# Side-chain requirements of a nanobody against a DUF3887 protein

The starting design was a 112-residue nanobody (VHH), modelled against a largely helical surface of a DUF3887 domain-containing protein from Gammaproteobacteria. All structures, gains and losses described here were computed rather than measured. Numbering is sequential along each chain and follows no antibody scheme.

Target sequence: MKKALSILLLLPCLSFAKAPEVLENAMNGYLKDGNTAFITHLIKGSALEDEKSVLTQSNMISQIEAYYGALESWEVLADCPLTDRIRTTYYTMYYENGPVYGYLTTYKKKQGNEVTTKFLFHTEAERILPYTPIQKDQICDSNS

Starting design: EVQLVESGGGLVQAGGSLRLSCVASGITDPLDNMAWYRQPPGNERDWVATIMGGLTLYADSVKGRFTVSRDNAKNTLYLQMNSLEPEDTATYYCWDMMDDIWGQGTLVTVSS

Modelled complex:
Amino acid sequence: MKKALSILLLLPCLSFAKAPEVLENAMNGYLKDGNTAFITHLIKGSALEDEKSVLTQSNMISQIEAYYGALESWEVLADCPLTDRIRTTYYTMYYENGPVYGYLTTYKKKQGNEVTTKFLFHTEAERILPYTPIQKDQICDSNS
Amino acid sequence: EVQLVESGGGLVQAGGSLRLSCVASGITDPLDNMAWYRQPPGNERDWVATIMGGLTLYADSVKGRFTVSRDNAKNTLYLQMNSLEPEDTATYYCWDMMDDIWGQGTLVTVSS
């Protein structure tokens, strides 16, 4: 029988690259319904959830939009587990005139869903990424 | 309650300079997330400059001429305006993003 090379070659990364559903929902909300929806979805069900936090963070995003224009797309840069239940996801948002970098730390509840425990976004990559300059496959590796 | 009062507006010749102040009261935290907007006569309010998390951002029309800064000891946000042009004529407002509070505005008139 031939080895299932597909199993070995795929070394399935055990896929730390996959975004949490909370981040996907927040990004889809942003693209569809605007910056308030981004923050609302990002903090939904978490201890961070409150109306003032939504307002203040949405106001901050509006300044990015004044500077860079409209959001066009986004992508995950890295998915960095700390434990089986805690991970940090690094991402970028692509605006008409520039990028915004962000991270999202999530906690996996026993029900299986993840909630946000901390997030930050910034126009300067060095305020978000653990080190600079880097390639995507090096974000979780402190020696990269 | 947070209140914002702008001052320092007035009449100035083209090429001149002004410094606007925005004094905040009722604030216990630093002025970390603030912006300047302006409303030219008969027009909508336009973004001018932002200070946010140590980042300063400027509209293209003012970049290199205007500088935003703050003095947390005085609870004051500043807008230094240099090389003023008649197109800079507007009522200038400061905005506190954290409390969603606007000042009353200060008029700047730049004559040819």

The interface centred on target Gln63, which formed hydrogen bonds with binder Tyr37 and Trp47 in the framework and Thr50 in CDR2. CDR3 lay along the helical stretch from target Lys52 to Gln63, while CDR2 reached from target Met60 and Tyr67 across to His122 and Thr123. Each mutant was made from, and compared with, the best design so far, termed the template.

## The CDR loops along the helical face

The modelled interface after Y58M/M98I/D100G was plausibly far less stable. In the template, binder Met98 rested on target Thr56 and binder Asp100 on target Leu55, while binder Tyr58 only grazed target Tyr67. The mutant could not be placed reliably. A branched isoleucine and a flexible glycine may have unsettled CDR3, although neither was tested alone.

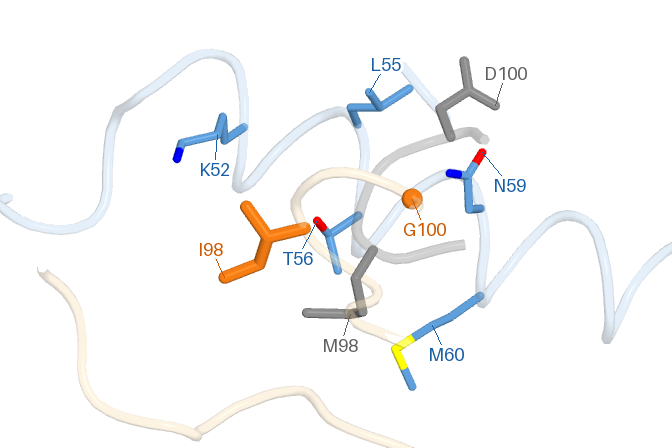
M98I and D100G near target Leu55, Thr56 and Asn59, with old side chains in gray, new ones in orange and target residues in blue. The close-ups each come from a single predicted structure, whose polar contacts are dashed; the text follows the consensus of the predictions, so the two can differ.

With G53D/L57V/M98T in place, the binder was predicted to bind much more loosely. Binder Gly53 had brushed target His122 and Arg127, and binder Leu57 had leaned on target Tyr67. No dependable pose emerged. Any attraction between the new aspartate and target Arg127 was apparently insufficient, and the shorter valine and threonine may have fallen short of their partners.

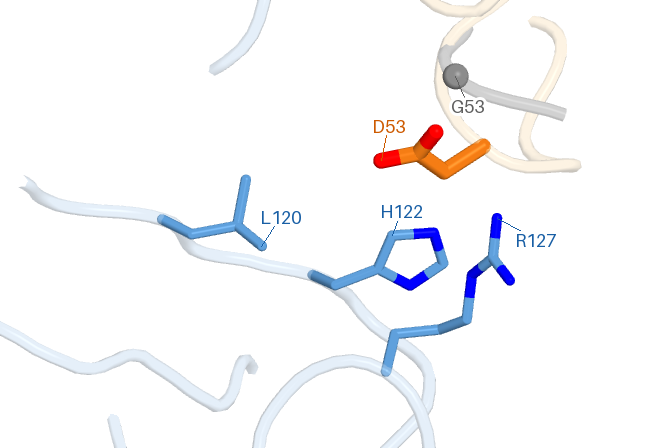
G53D beside target Leu120, His122 and Arg127.

As far as predicted binding went, A35T/L55H/W95L was strongly detrimental. Binder Ala35 had sat at the edge of target Gln63, binder Leu55 against target His122 and Thr123, and binder Trp95 across target Asn59 and Gln63. The mutant's orientation was uncertain, but leucine probably could not cover those amide side chains as the broad indole ring had.

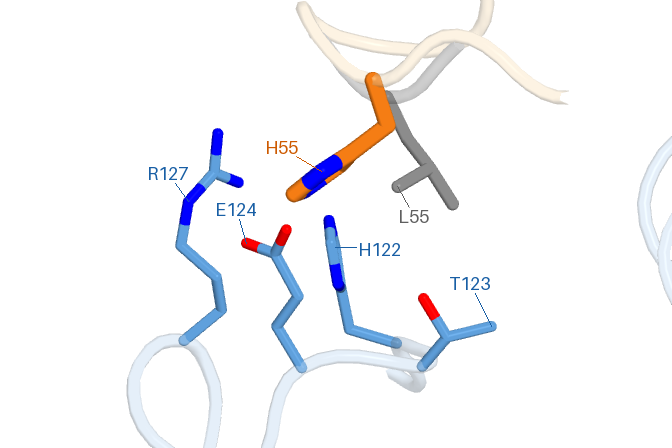
L55H, laid onto the template's pose, near target His122, Thr123, Glu124 and Arg127.

## The surroundings of target Asn59, Met60 and Gln63

The N33G/T50S/W95P mutant was expected to bind less avidly than the template. It removed the side chain of binder Asn33, which had met target Met60, along with the ring of binder Trp95, and gave no trustworthy pose. Serine kept a hydroxyl that might still reach target Gln63, but lacked threonine's methyl group for packing.

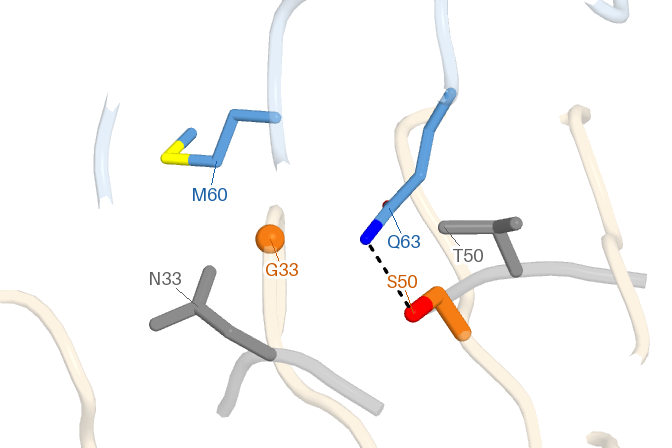
T50S and N33G with target Met60 and Gln63.

The computed verdict on L55F/M97I/D99G was a probable large loss in affinity. Binder Met97 had nestled among target Asn59, Met60 and Gln63, with its backbone hydrogen-bonded to Asn59, and binder Asp99 had formed a salt bridge with target Lys52. The new arrangement remained unresolved. Glycine removed the charge, and branching near the backbone at position 97 may have disturbed a fit suited to flexible methionine.

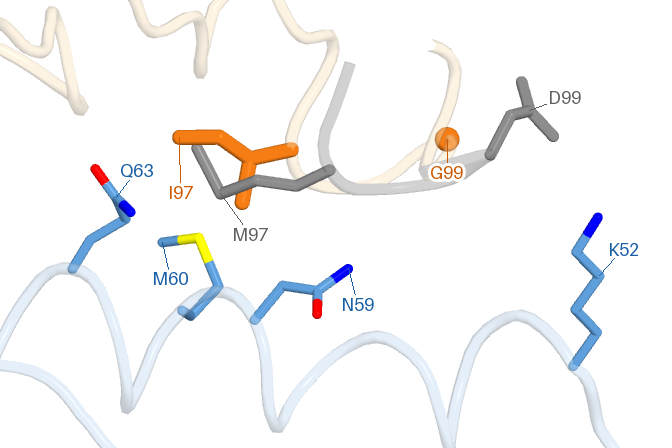
M97I and D99G alongside target Lys52, Asn59, Met60 and Gln63.

For modelled binding to the target, T50I/L55F/Y58L was highly detrimental. Isoleucine lacked the hydroxyl that made binder Thr50 a polar partner for target Gln63. This was a plausible cost, but without a reliable pose it could not be separated from added bulk near target His122 or the loss of a ring near target Tyr67.

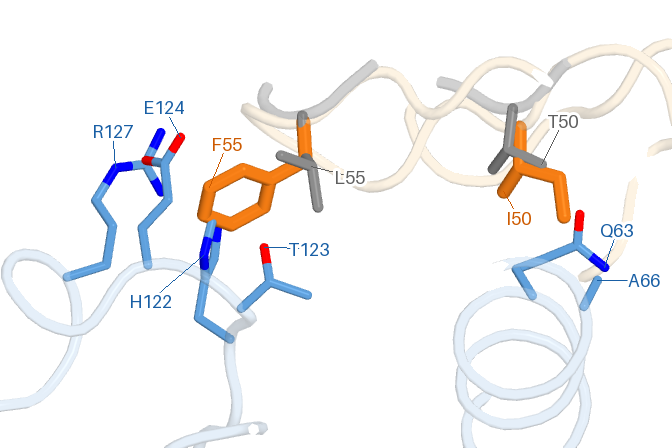
L55F and T50I, superimposed on the template's pose, with target Gln63, Ala66, His122 and Thr123.

## The flanks of the site

After L55M/L57S/D100P, the computed interface was plausibly less stable. The original residues had touched both flanks, with target His122, Thr123 and Tyr67 on the CDR2 side and target Leu55 on the CDR3 side. The mutant found no well-defined placement. Serine offered little nonpolar surface to the tyrosine ring, and proline may have constrained CDR3 unfavorably.

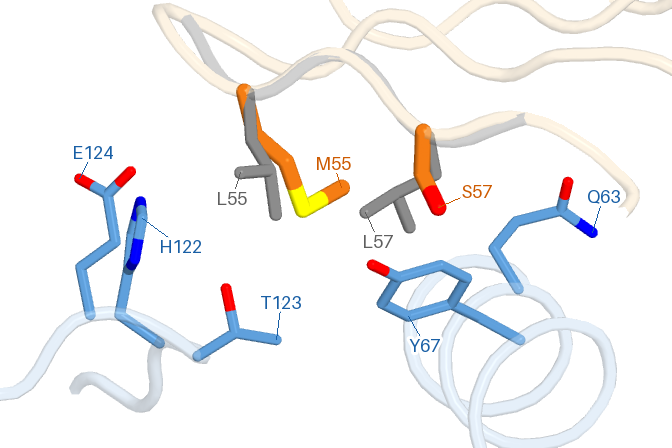
L55M and L57S, laid onto the template's pose, near target Tyr67, His122 and Thr123.

Once N33D/Y58R/D100E was introduced, the binder was predicted to hold the target more loosely. It also adopted a different pose. Binder position 33 left target Met60 and, as aspartate, formed a hydrogen bond with target His122 and a salt bridge with target Arg127. Binder Arg58 only skimmed target Gln63, and binder Glu100 exchanged packing against target Leu55 for glancing contact with target Lys118 and Phe119. The new polar contacts apparently did not repay the loss of the original fit.

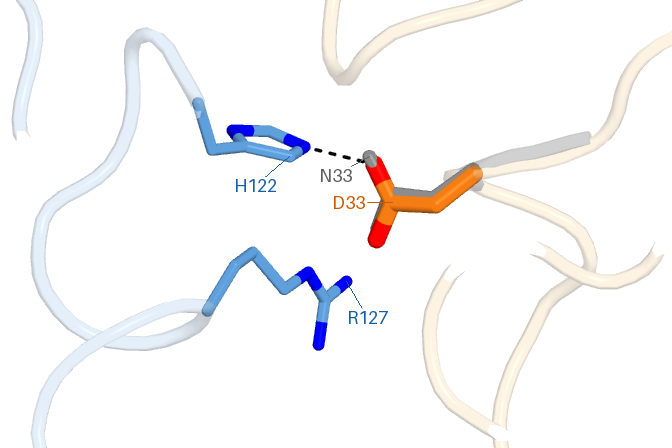
N33D with target His122 and Arg127, with the template binder laid onto the new pose.

In terms of predicted binding, N33W/G53E/M97S was severely detrimental. It put a bulky ring where binder Asn33 had met target Met60, added a charge near target His122 and shortened the central binder Met97. No convincing pose resulted, so crowding at position 33 and lost packing at 97 remained conjectures.

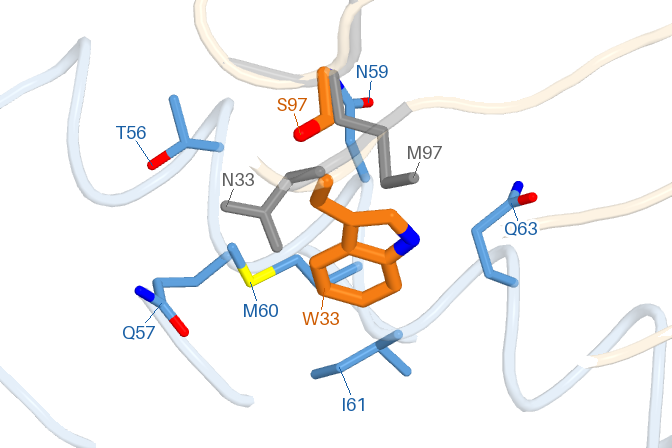
N33W and M97S, placed on the template's pose, among target Thr56, Asn59, Met60 and Gln63.

The P30G/L55S/M97A mutant was expected to bind far less avidly than the template. Binder Pro30 had made no persistent target contact, although it may have stiffened CDR1. The other mutations trimmed hydrophobic side chains facing target His122 and Met60, respectively, which could explain why the model settled on no clear orientation.

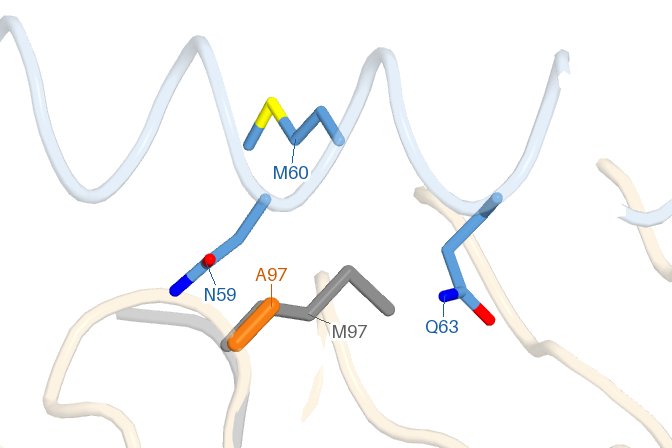
M97A, laid onto the template's pose, with target Asn59, Met60 and Gln63.

## The region between target Ile64 and Glu124

The prediction for G53W/L57F/D100L was a probable large gain in affinity, and this mutant became the template. Where glycine had scarcely reached the target, binder Trp53 lay against target Ile64 on the helix, Phe121 and His122 on the strand, and Thr123 in the adjoining loop. Binder Phe57 kept the contact with target Tyr67, and binder Leu100 that with target Leu55.

Elsewhere, binder Asn33 lost target Met60, and binder Leu55 shifted from target His122 and Thr123 to Glu124. An indole bridging helix and strand seemed the likeliest source of the gain, perhaps helped by aromatic packing at position 57, but no mutant isolated either effect.

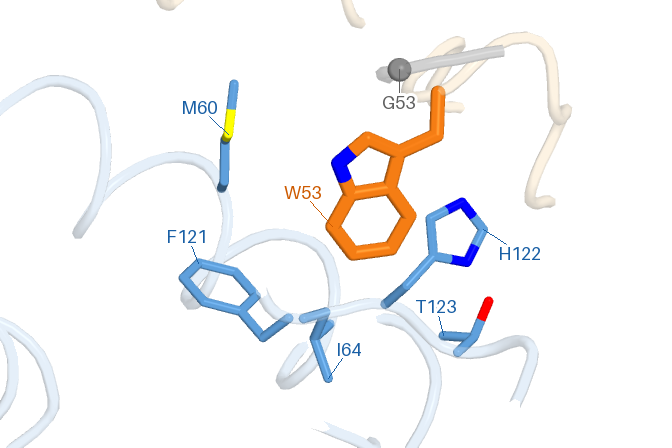
G53W among target Met60, Ile64, Phe121, His122 and Thr123.

For computed binding to the target, L55V/Y58H/D99S was strongly detrimental. Binder Leu55 had packed against target Glu124, which the shorter valine hardly reached. Binder position 58 still only grazed target Tyr67, and position 99 had no lasting contact in either this template or the mutant. Reduced reach at position 55 was therefore the most apparent explanation.

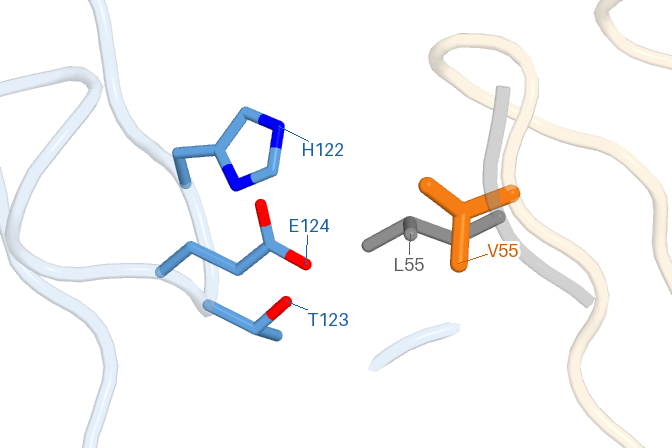
L55V next to target His122, Thr123 and Glu124.

The predicted interface after W53G/L55T/M98L was plausibly much less stable. The mutations deleted the bridging indole, shortened the side chain facing target Glu124 and replaced binder Met98, which here touched target Thr56 and Met60. No reliable pose remained, consistent with an important role for Trp53. However, the starting design had docked with glycine there, so the other mutations may also have contributed.

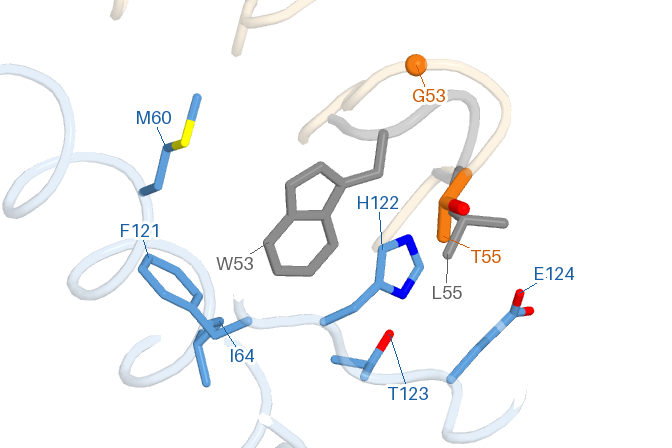
W53G and L55T, superimposed on the template's pose, near target Ile64, Phe121, His122 and Glu124.

## CDR3 beside target Leu55 and Asn59

With Y58H/D99S/L100D in place, the binder was predicted to bind more tightly, and all three mutations passed into the template. The restored binder Asp100 packed against target Leu55 as leucine had, but also formed a hydrogen bond with target Asn59. Binder Trp95 regained its packing against target Gln63, while binder His58 stayed marginal and Ser99 made no steady contact.

Y58H/D99S had earlier accompanied L55V in a large predicted loss. The contrast suggested that keeping binder Leu55, restoring Asp100, or both made the difference, with aspartate perhaps suiting the neighboring amide better than leucine did.

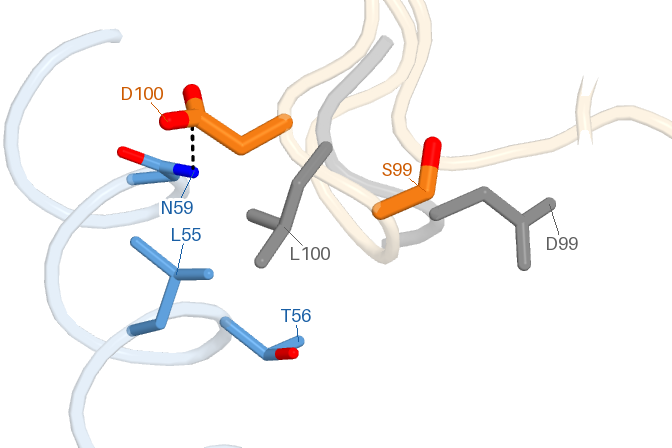
L100D and D99S with target Leu55, Thr56 and Asn59.

As far as modelled binding went, T50S/W95T/M98H was highly detrimental. Two partners of target Gln63, binder Thr50 and Trp95, became smaller, and a more polar, rigid histidine replaced the methionine against target Thr56. The complex could not be positioned with confidence, possibly because packing around target Asn59 and Gln63 had thinned.

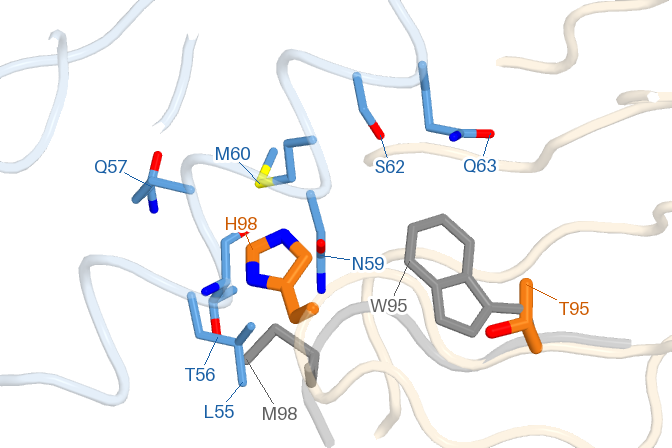
M98H and W95T, laid onto the template's pose, near target Thr56, Asn59, Met60 and Gln63.

## The interface as a whole

The best design was the Y58H/D99S/L100D mutant, which differed from the start by G53W/L57F/Y58H/D99S. Its interface was modelled with confidence, and its predicted binding was far better than that of the starting design.

Final design: EVQLVESGGGLVQAGGSLRLSCVASGITDPLDNMAWYRQPPGNERDWVATIMWGLTFHADSVKGRFTVSRDNAKNTLYLQMNSLEPEDTATYYCWDMMSDIWGQGTLVTVSS

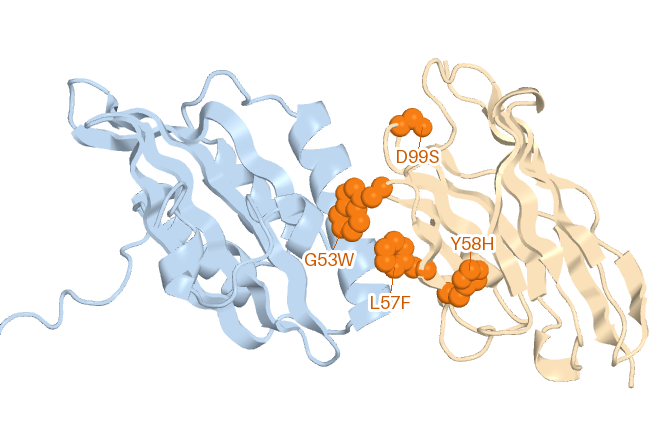
The whole final complex, with the target in pale blue, the binder in pale orange and side chains that differ from the start as orange spheres.

The predictions favored a binder that surrounded target Gln63 with hydrogen bonds from Tyr37, Trp47 and Thr50, and covered the nearby helical surface with large side chains at Met52, Trp95, Met97 and Met98. In CDR2, they favored a broad aromatic at 53 between helix and strand, a leucine at 55 reaching target Glu124, and a phenylalanine at 57 against target Tyr67. In CDR3, aspartate at 100 served both target Leu55 and Asn59. Binder positions 58 and 99 contributed little direct contact.

The predictions argued against shrinking binder Trp53 or Trp95, shortening binder Leu55, or replacing binder Thr50, Met97 or Met98. Because every mutant combined several mutations, these preferences remained inferences about individual positions.